# Antibody variants against the ATP synthase epsilon chain

The target was the ATP synthase epsilon chain from Micrococcales: MSTLQVELVAADRKVWEGPANQVSARSIDGDLGILPGHQPILAVLVQGEVRIHHDGTVGTAVIDNGFLSVNKDVVTIVAEDVDASKLGA

The starting antibody Fv, numbered sequentially along its heavy (H:) and light (L:) chains, was: VH: QVQLVQSGAEVKKPGASVKVSCKASGYTFRLYMINWVRQAPRQGLEWMGMILNKIPFIRYAQKFKDRVTMTRDTSTSTVYMELSSLRSEDTAVYYCARQDLGGTYTYPPQYWGQGTLVTVSS VL: DIVMTQTPLSLSVTPGQPASISCRSSESLLNSNGDNFLYWYLHKPGQPPQLLIYLASNRASGVPDRFSGSGSGTDFTLKISRVEAEDVGVYYCMQGVTEPYTFGGGTKVEIK

Structure prediction before any mutation:
């Protein structure tokens, strides 16, 4: 796989999904950058931006405390509140 | 002190289902993963899956994916593991185990419940 | 799945003597940051499993310093410098790199 499959979930509703080349987020221990082939991780995210690089652009979502999982190029980001207005559908 | 209290022992017949509860006390407003691990008689430990306590994230070991369902009740700080279509080889002690999450690296499960014996017999 | 192989299957140890347990994984547990996702648990009779060592070499809180872990990649060792009666039980290694997380088959430690 040369791309990530990203899922952005608010409460129990999928807010956005799609392929991406990179995902950036801030964990409680510092910044994360996820590329295809990234090792499995489970991380707690702090309030801030999640940036998704797809189709030659960078989409941005703002979350309020969440969780990020990476496994076999699937990136799942979960939070109670997600503002995906600048990410598009 | 963090403590996990599981529901009591169960005796079931083949083909039935069992639902084991795991109630967390102490720090229930943190984000943590509850793992389910079982041990059949005279056998080692086997990971079954995990569920996040507050946000919808669940992973099942492939071996159990068709028979296991994990749910949570955030108002009571309780998670549940239900195993269906029980067979005699499902006789085991079932543990819930709390894994506190941190940054880019997670601790393994550190706090374990007392275990729930499930016996499957005719 | 990553296969975890422990040796020996059992140890019978005179109190106060050292013990050594080997754990080998079918794939490397080492990440690019130099951390090994290898953990050691003790399962004492009548108790739930207890975490002893995380990330191959770090003692968990409250674990006596007679326990130490070492190794990297695929080969790991748990050492008990002086075995005490309270150390009786089955020791398991576990990998946390890839789902499903898997355990070694266990090493039973007994007092002679």
């Amino acid at each position: 796989m040369s791309t990530l499959q990203v899922e952005l979930v608010a409460a129990d509703r999928k807010v956005w999904e799609g392929p991406a080349n990179q995902v950036s987020a801030r964990s409680i221990d510092g910044d994360l950058g996820i590329l295809p082939g990234h090792q499995p991780i489970l991380a707690v995210l702090v309030q801030g931006e999640v940036r998704i690089h797809h189709d030659g652009t960078v989409g941005t979502a703002v979350i309020d405390n969440g969780f990020l999982s990476v496994n076999k190029d699937v990136v799942t980001i979960v939070a109670e509140d997600v503002d995906a207005s600048k990410l598009g559908a | 002190q963090v403590q996990l209290v599981q529901s009591g022992a169960e005796v079931k017949k083949p083909g039935a289902s069992v639902k084991v509860s795991c109630k967390a006390s102490g720090y229930t407003f943190r984000l943590y993963m509850i793992n389910w691990v079982r041990q059949a008689p005279r056998q080692g430990l086997e990971w079954m899956g995990m569920i996040l306590n507050k946000i919808p994230f669940i992973r099942y070991a492939q071996k159990f994916k068709d028979r296991v369902t994990m749910t949570r009740d955030t108002s009571t700080s309780t998670v549940y593991m239900e195993l269906s279509s029980l067979r005699s080889e499902d006789t085991a002690v079932y543990y819930c185990a709390r894994q506190d999450l941190g940054g880019t690296y997670t601790y393994p499960p550190q706090y374990w419940g007392q275990g729930t014996l499930v016996t499957v017999s005719s | 799945d990553i296969v975890m192989t422990q040796t020996p299957l059992s140890l019978s140890v005179t109190p106060g003597q050292p013990a050594s347990i080997s754990c080998r994984s079918s794939e490397s547990l080492l990440n690019s940051n130099g951390d090994n996702f290898l953990y050691w648990y003790l399962h004492k009779p009548g108790q739930p499993p207890q975490l002893l060592i995380y990330l191959a070499s770090n003692r968990a809180s409250g674990v006596p310093d007679r326990f130490s872990g070492s190794g990297s990649g695929t080969d790991f060792t748990l050492k008990i410098s002086r075995v005490e009666a309270e150390d009786v039980g089955v020791y398991y290694c576990m990998q946390g790199v890839t789902e499903p997380y898997t355990f070694g088959g266990g090493t039973k430690v007994e007092i002679k």

All structures and binding changes were predicted by computer rather than measured in the lab.

## Design 1

Swapping H:glycine 103 to arginine was computed to be unfavorable. The backbone of this CDR-H3 glycine had hydrogen-bonded to target Asp29, but with arginine the antibody could not be placed reliably. A positive charge might seem suited to aspartate, so the obstacle may have been size or backbone shape.

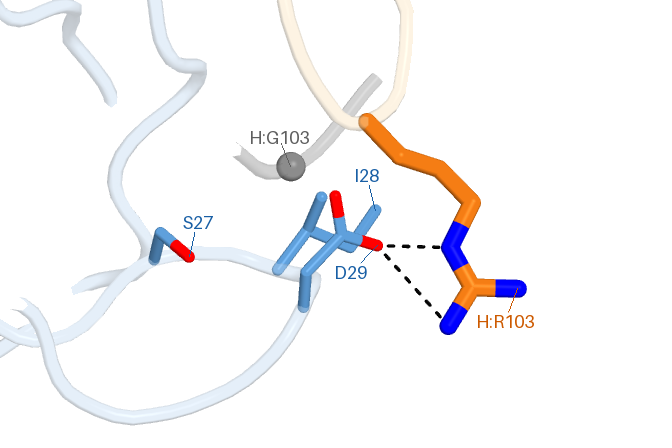
H:glycine 103 (gray) to arginine (orange), with target Ser27, Ile28 and Asp29 in blue. Dashes in these pictures mark polar contacts in a single prediction; the text goes by what most predictions agree on, which may be fewer bonds.

## Design 2

H:threonine 104 to aspartate was computed to be unfavorable. The threonine, in CDR-H3, had grazed target Asp29, Leu32, Leu42 and Ala43. An acidic and hydrophobic patch could discourage a negative charge, but the variant's position was too uncertain to show a cause.

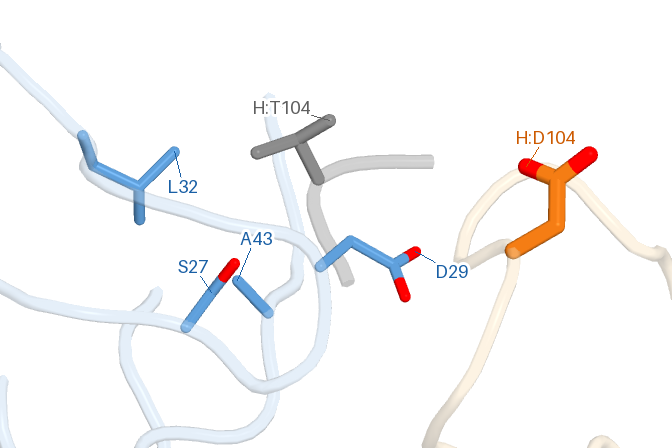
H:threonine 104 to aspartate, overlaid on the baseline pose near target Asp29, Leu32 and Ala43.

## Design 3

Together, H:leucine 101 to phenylalanine and L:asparagine 31 to glutamate were computed to be unfavorable. The CDR-H3 leucine had rested against target Val44 and Phe67, while the CDR-L1 asparagine only brushed target Gln39. No dependable complex emerged, and neither swap could be singled out.

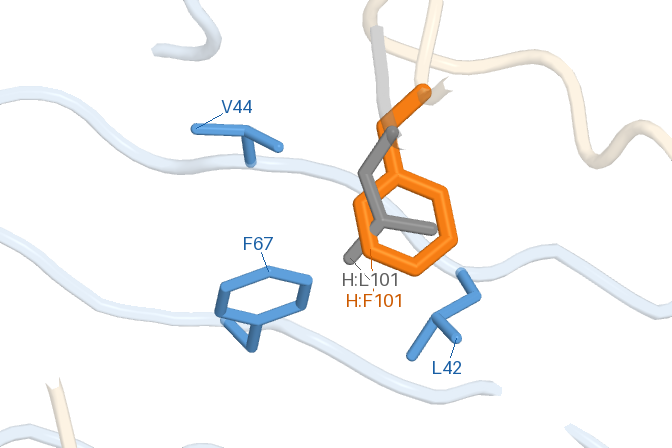
H:leucine 101 to phenylalanine, with target Leu42, Val44 and Phe67.

## Design 4

L:glutamate 99 to isoleucine was computed to be favorable and entered the baseline. Both side chains, in CDR-L3, scarcely reached target Asn71, suggesting an indirect benefit. Neighboring L:Thr98 gained a hydrogen bond to that asparagine, H:Ile55 gained contact with target Gly66, and H:Arg59 moved its hydrogen bond from target Ser69 to Thr76.

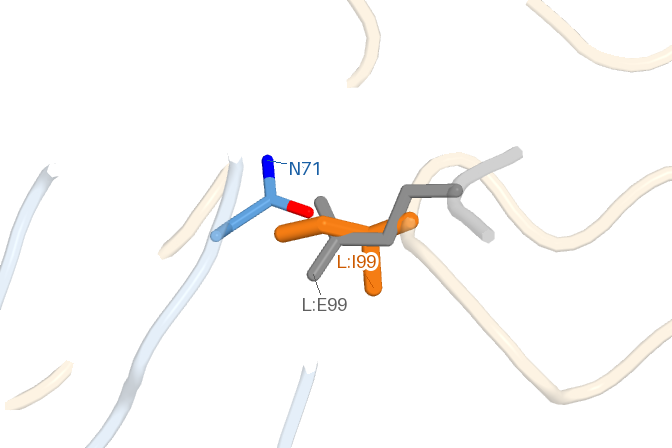
L:glutamate 99 to isoleucine, beside target Asn71.

## Design 5

Changing H:glycine 102 to proline was computed to be strongly unfavorable. The glycine had shared a backbone hydrogen bond with target Val44, whereas the variant had no reliable placement. Proline lacks an amide hydrogen and restricts the backbone, either of which could have disrupted that pairing.

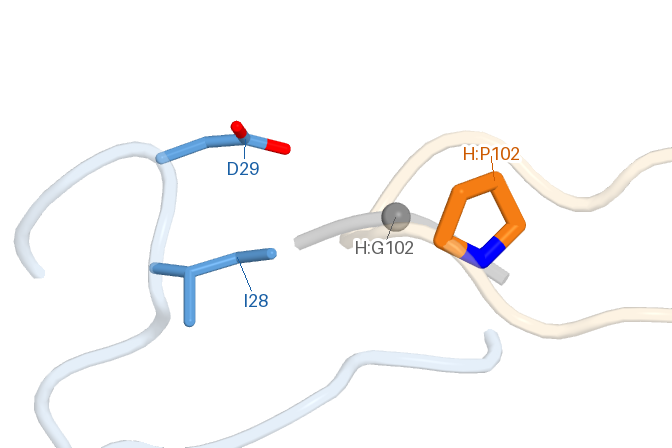
H:glycine 102 to proline, with target Ile28 and Asp29.

## Design 6

The swap of H:isoleucine 55 to leucine was computed to be favorable and was carried forward. This CDR-H2 position kept its contacts with target Gly66, Val78 and Glu80 and added Ala79, so leucine's different branching probably fitted these strands better.

Elsewhere, L:Ser32 gained a hydrogen bond to target Gln39. H:Gly103 took over the backbone bond to target Val44 from H:Gly102, giving up its own to target Asp29.

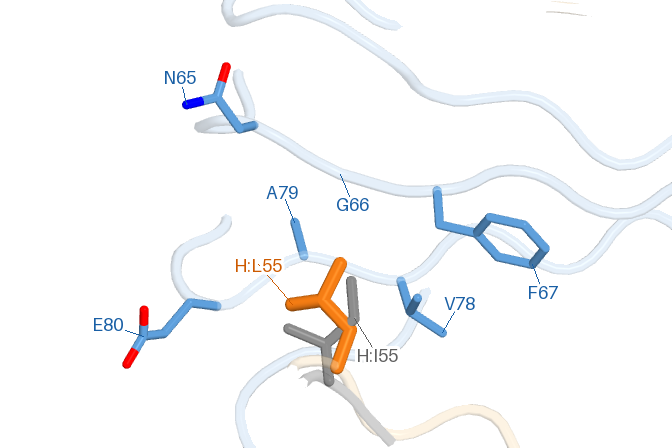
H:isoleucine 55 to leucine, with target Gly66, Val78, Ala79 and Glu80.

## Design 7

H:leucine 55 to glutamine was computed to be highly unfavorable. Leucine had covered target Gly66, Val78, Ala79 and Glu80; glutamine left the complex uncertain. The two are similar in size, which suggested that a polar amide was poorly suited to this largely nonpolar contact.

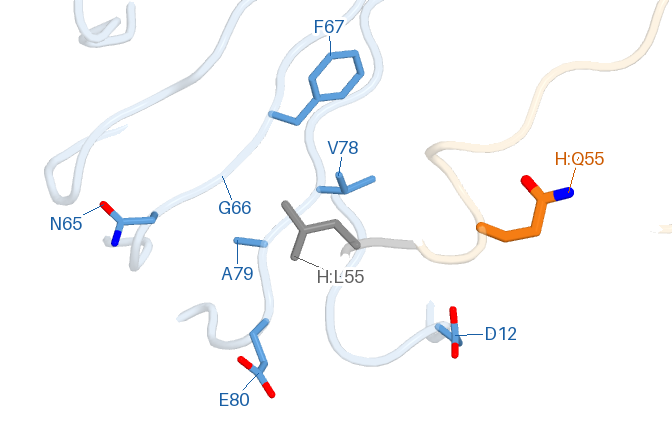
H:leucine 55 to glutamine, overlaid on the baseline pose near target Gly66, Val78 and Ala79.

## Design 8

Shortening H:methionine 33 to serine was computed to be very unfavorable. The methionine had reached from CDR-H1 to the ring of target Phe67. A small, polar serine probably could not replace that hydrophobic contact, and no trustworthy arrangement was predicted.

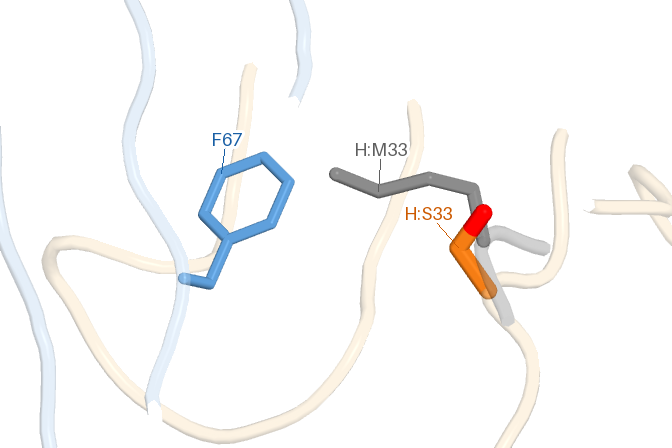
H:methionine 33 to serine, overlaid on the baseline pose beside target Phe67.

## Design 9

The pair H:arginine 59 to leucine and H:glycine 102 to histidine was computed to be unfavorable. The CDR-H2 arginine had formed a salt bridge with target Glu7 and a hydrogen bond to Thr76, while leucine held no lasting contact. Histidine kept glycine's faint contacts with target Ile28 and Asp29 and also brushed Val44. Losing arginine's polar interactions was a plausible cause, though neither swap was tested alone.

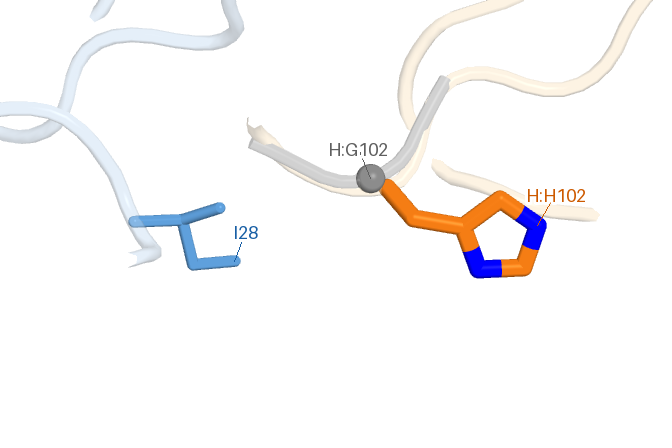
H:glycine 102 to histidine, beside target Ile28.

## Design 10

On the current baseline, H:threonine 104 to aspartate was computed to be about neutral and was not kept. The backbone bond to target Asp29 survived, but packing against target Leu32 went, and the two aspartates lay close together. H:Gly102 took back the bond to target Val44 from H:Gly103, which bonded to Asp29 again. That rearrangement may have offset the repulsion.

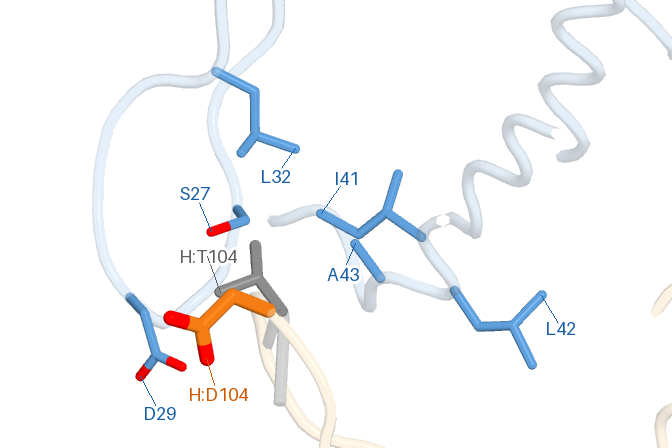
H:threonine 104 to aspartate, with target Asp29, Leu32 and Leu42.

## Design 11

H:glycine 103 to aspartate was computed to be unfavorable. The backbone bond to target Val44 gave way to packing against Ile28, with the new charge near target Asp29. H:Thr104 also lost its backbone bond to Asp29 and its contact with target Leu32. Since arginine had fared poorly too, the loop probably depended on glycine's small size or flexibility.

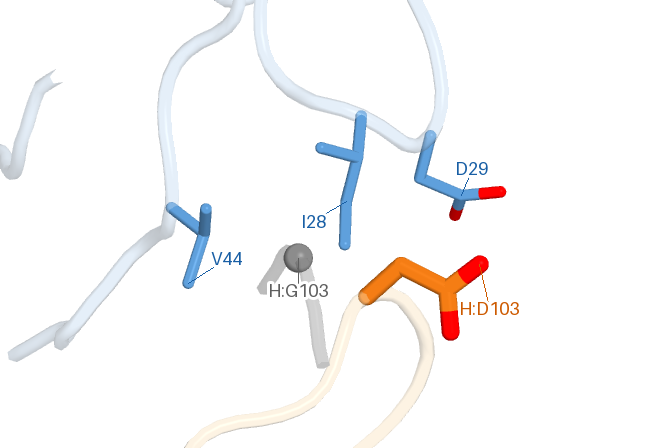
H:glycine 103 to aspartate, with target Ile28, Asp29 and Val44.

## Design 12

A strongly unfavorable change was computed for H:phenylalanine 57 to arginine. The CDR-H2 ring had lain against target Phe67, Ser69 and Thr76, and without it the antibody's position was unresolved. A flexible, charged side chain was presumably a poor substitute for that aromatic packing.

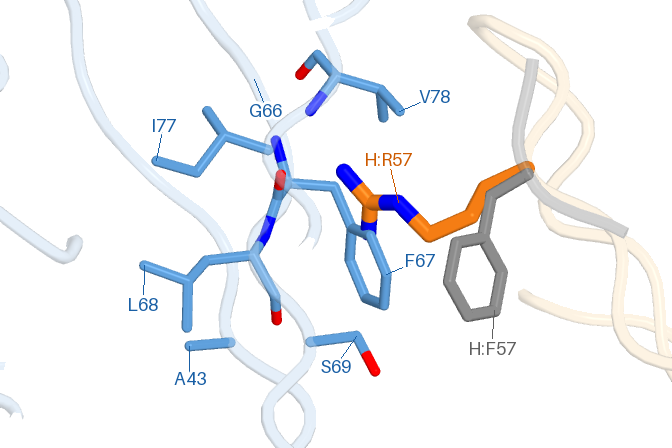
H:phenylalanine 57 to arginine, overlaid on the baseline pose near target Phe67, Ser69 and Val78.

## Design 13

Combining H:phenylalanine 57 to isoleucine with H:glycine 103 to leucine was computed to be highly unfavorable. The swaps removed both the ring against target Phe67 and the glycine bonded to target Val44. With no reliable structure to inspect, either or both could have been responsible.

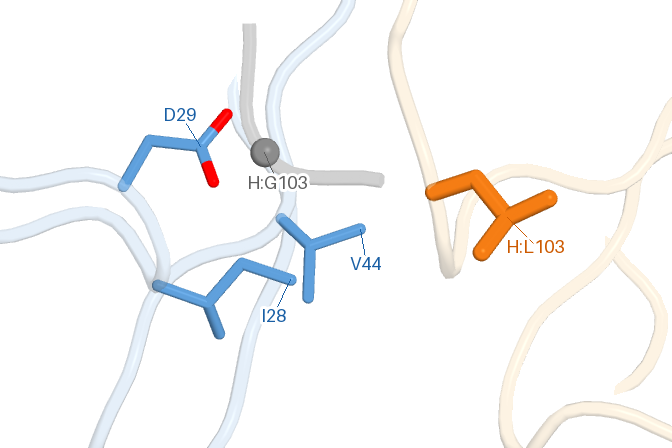
H:glycine 103 to leucine, overlaid on the baseline pose near target Ile28, Asp29 and Val44.

## Design 14

L:valine 97 to tyrosine and L:threonine 98 to glutamate were jointly computed to be favorable, and both joined the baseline. These CDR-L3 positions stayed against target Pro40. Tyrosine added a hydrogen bond to target Gln39, and glutamate traded threonine's bond to target Asn71 for a salt bridge with Lys72. H:Pro56 also gained contact with target Val9. Better polar pairing with the target's loops likely helped, although the credit could not be divided.

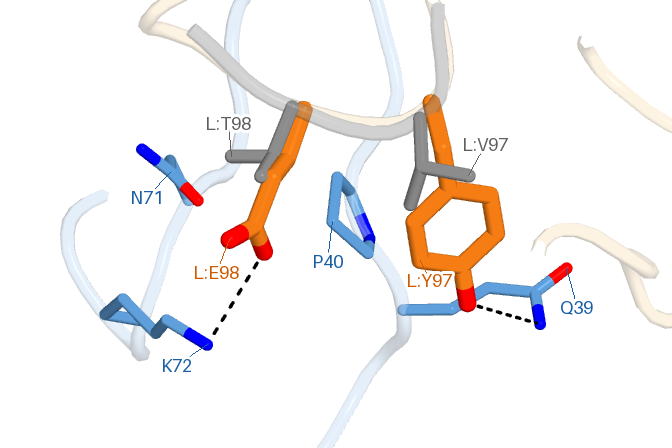
L:valine 97 to tyrosine and L:threonine 98 to glutamate, with target Gln39, Pro40, Asn71 and Lys72.

## Design 15

H:glycine 102 to lysine was computed to be roughly neutral, leaving the baseline unchanged. Glycine had skimmed target Ile28, and lysine added only a glancing contact with Val44. H:Pro56 shifted from target Asp12 to Ala11. Position 102 apparently had room for a side chain, pointing to the backbone as proline's problem.

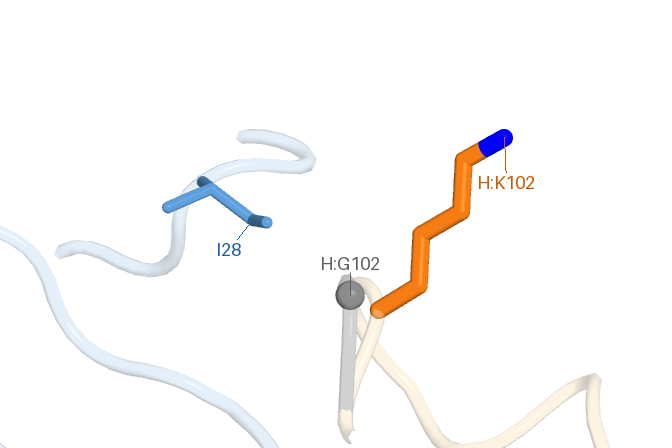
H:glycine 102 to lysine, beside target Ile28.

## Design 16

Enlarging H:leucine 52 to phenylalanine was computed to be unfavorable. Both residues pressed against target Phe67 from CDR-H2, so the contacts did not explain the difference. The rigid ring may have fitted less comfortably among the other side chains gathered there.

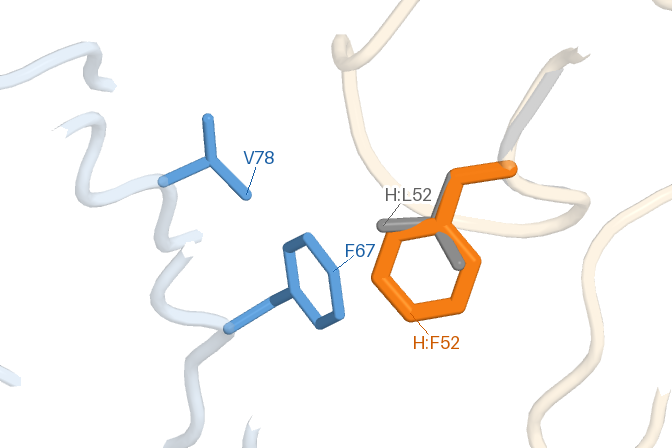
H:leucine 52 to phenylalanine, with target Phe67 and Val78.

## Design 17

H:leucine 52 to isoleucine plus H:leucine 55 to tryptophan was computed to be very unfavorable. Isoleucine still met target Phe67. Tryptophan picked up target Asn65 and Phe67 but dropped Glu80, while H:Pro56 lost its packing against target Val9 and Val78. The bulky indole may have displaced its neighbor, though isoleucine could also have contributed.

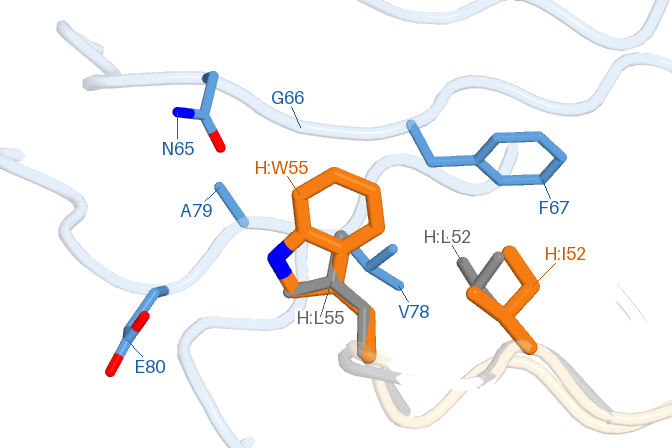
H:leucine 52 to isoleucine and H:leucine 55 to tryptophan, with target Asn65, Phe67, Val78 and Glu80.

## Design 18

An essentially neutral result was computed for H:leucine 31 to tyrosine, which was not retained. The CDR-H1 tyrosine preserved leucine's contact with target Val44, reached Asn65 and Gly66, and hydrogen-bonded to target Glu80. These additions brought no clear predicted gain, perhaps because stripping water from polar groups carries a cost.

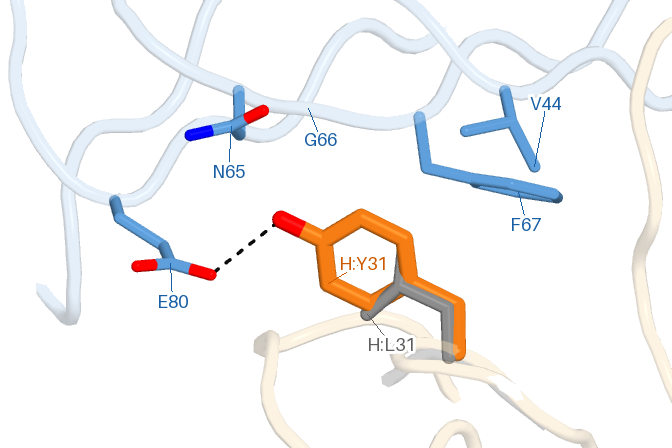
H:leucine 31 to tyrosine, with target Val44, Asn65, Gly66 and Glu80.

## The final design

Design 14 ranked best, carrying H:Leu55, L:Tyr97, L:Glu98 and L:Ile99. It was computed to be far more favorable than the start, with a confidently predicted interface.

Its sequence was: VH: QVQLVQSGAEVKKPGASVKVSCKASGYTFRLYMINWVRQAPRQGLEWMGMILNKLPFIRYAQKFKDRVTMTRDTSTSTVYMELSSLRSEDTAVYYCARQDLGGTYTYPPQYWGQGTLVTVSS VL: DIVMTQTPLSLSVTPGQPASISCRSSESLLNSNGDNFLYWYLHKPGQPPQLLIYLASNRASGVPDRFSGSGSGTDFTLKISRVEAEDVGVYYCMQGYEIPYTFGGGTKVEIK

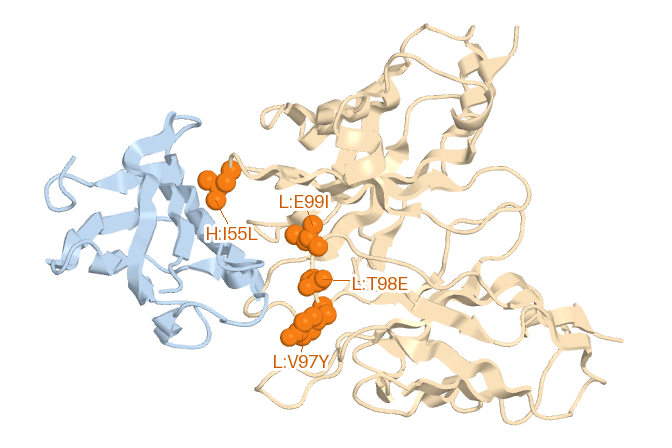
The final complex, with the target pale blue, the antibody pale orange and side chains that differ from the start as orange spheres.

## What this target wants from a binder

The predictions favored a hydrophobic cluster around target Phe67, made of H:Met33, H:Leu52, H:Phe57 and H:Leu101, with H:Leu55 and H:Pro56 against nearby target Val78. Shape appeared to matter too: leucine outranked isoleucine at H:55 and phenylalanine at H:52.

Around that core, they favored glycine at H:103 and complementary polar groups. H:Arg30 paired with target Glu80, H:Arg59 with target Thr76, and H:Thr104 with target Asp29. In the light chain, the preferred combination was L:Tyr97 by target Gln39 and acidic L:Glu98 by target Lys72, with isoleucine rather than glutamate at L:99.

The predictions argued against polar or charged replacements at H:33, H:55 and H:57, proline at H:102, and either charge at H:103. Aspartate at H:104 was neutral at best, while lysine at H:102 and tyrosine at H:31 were tolerated without a computed benefit.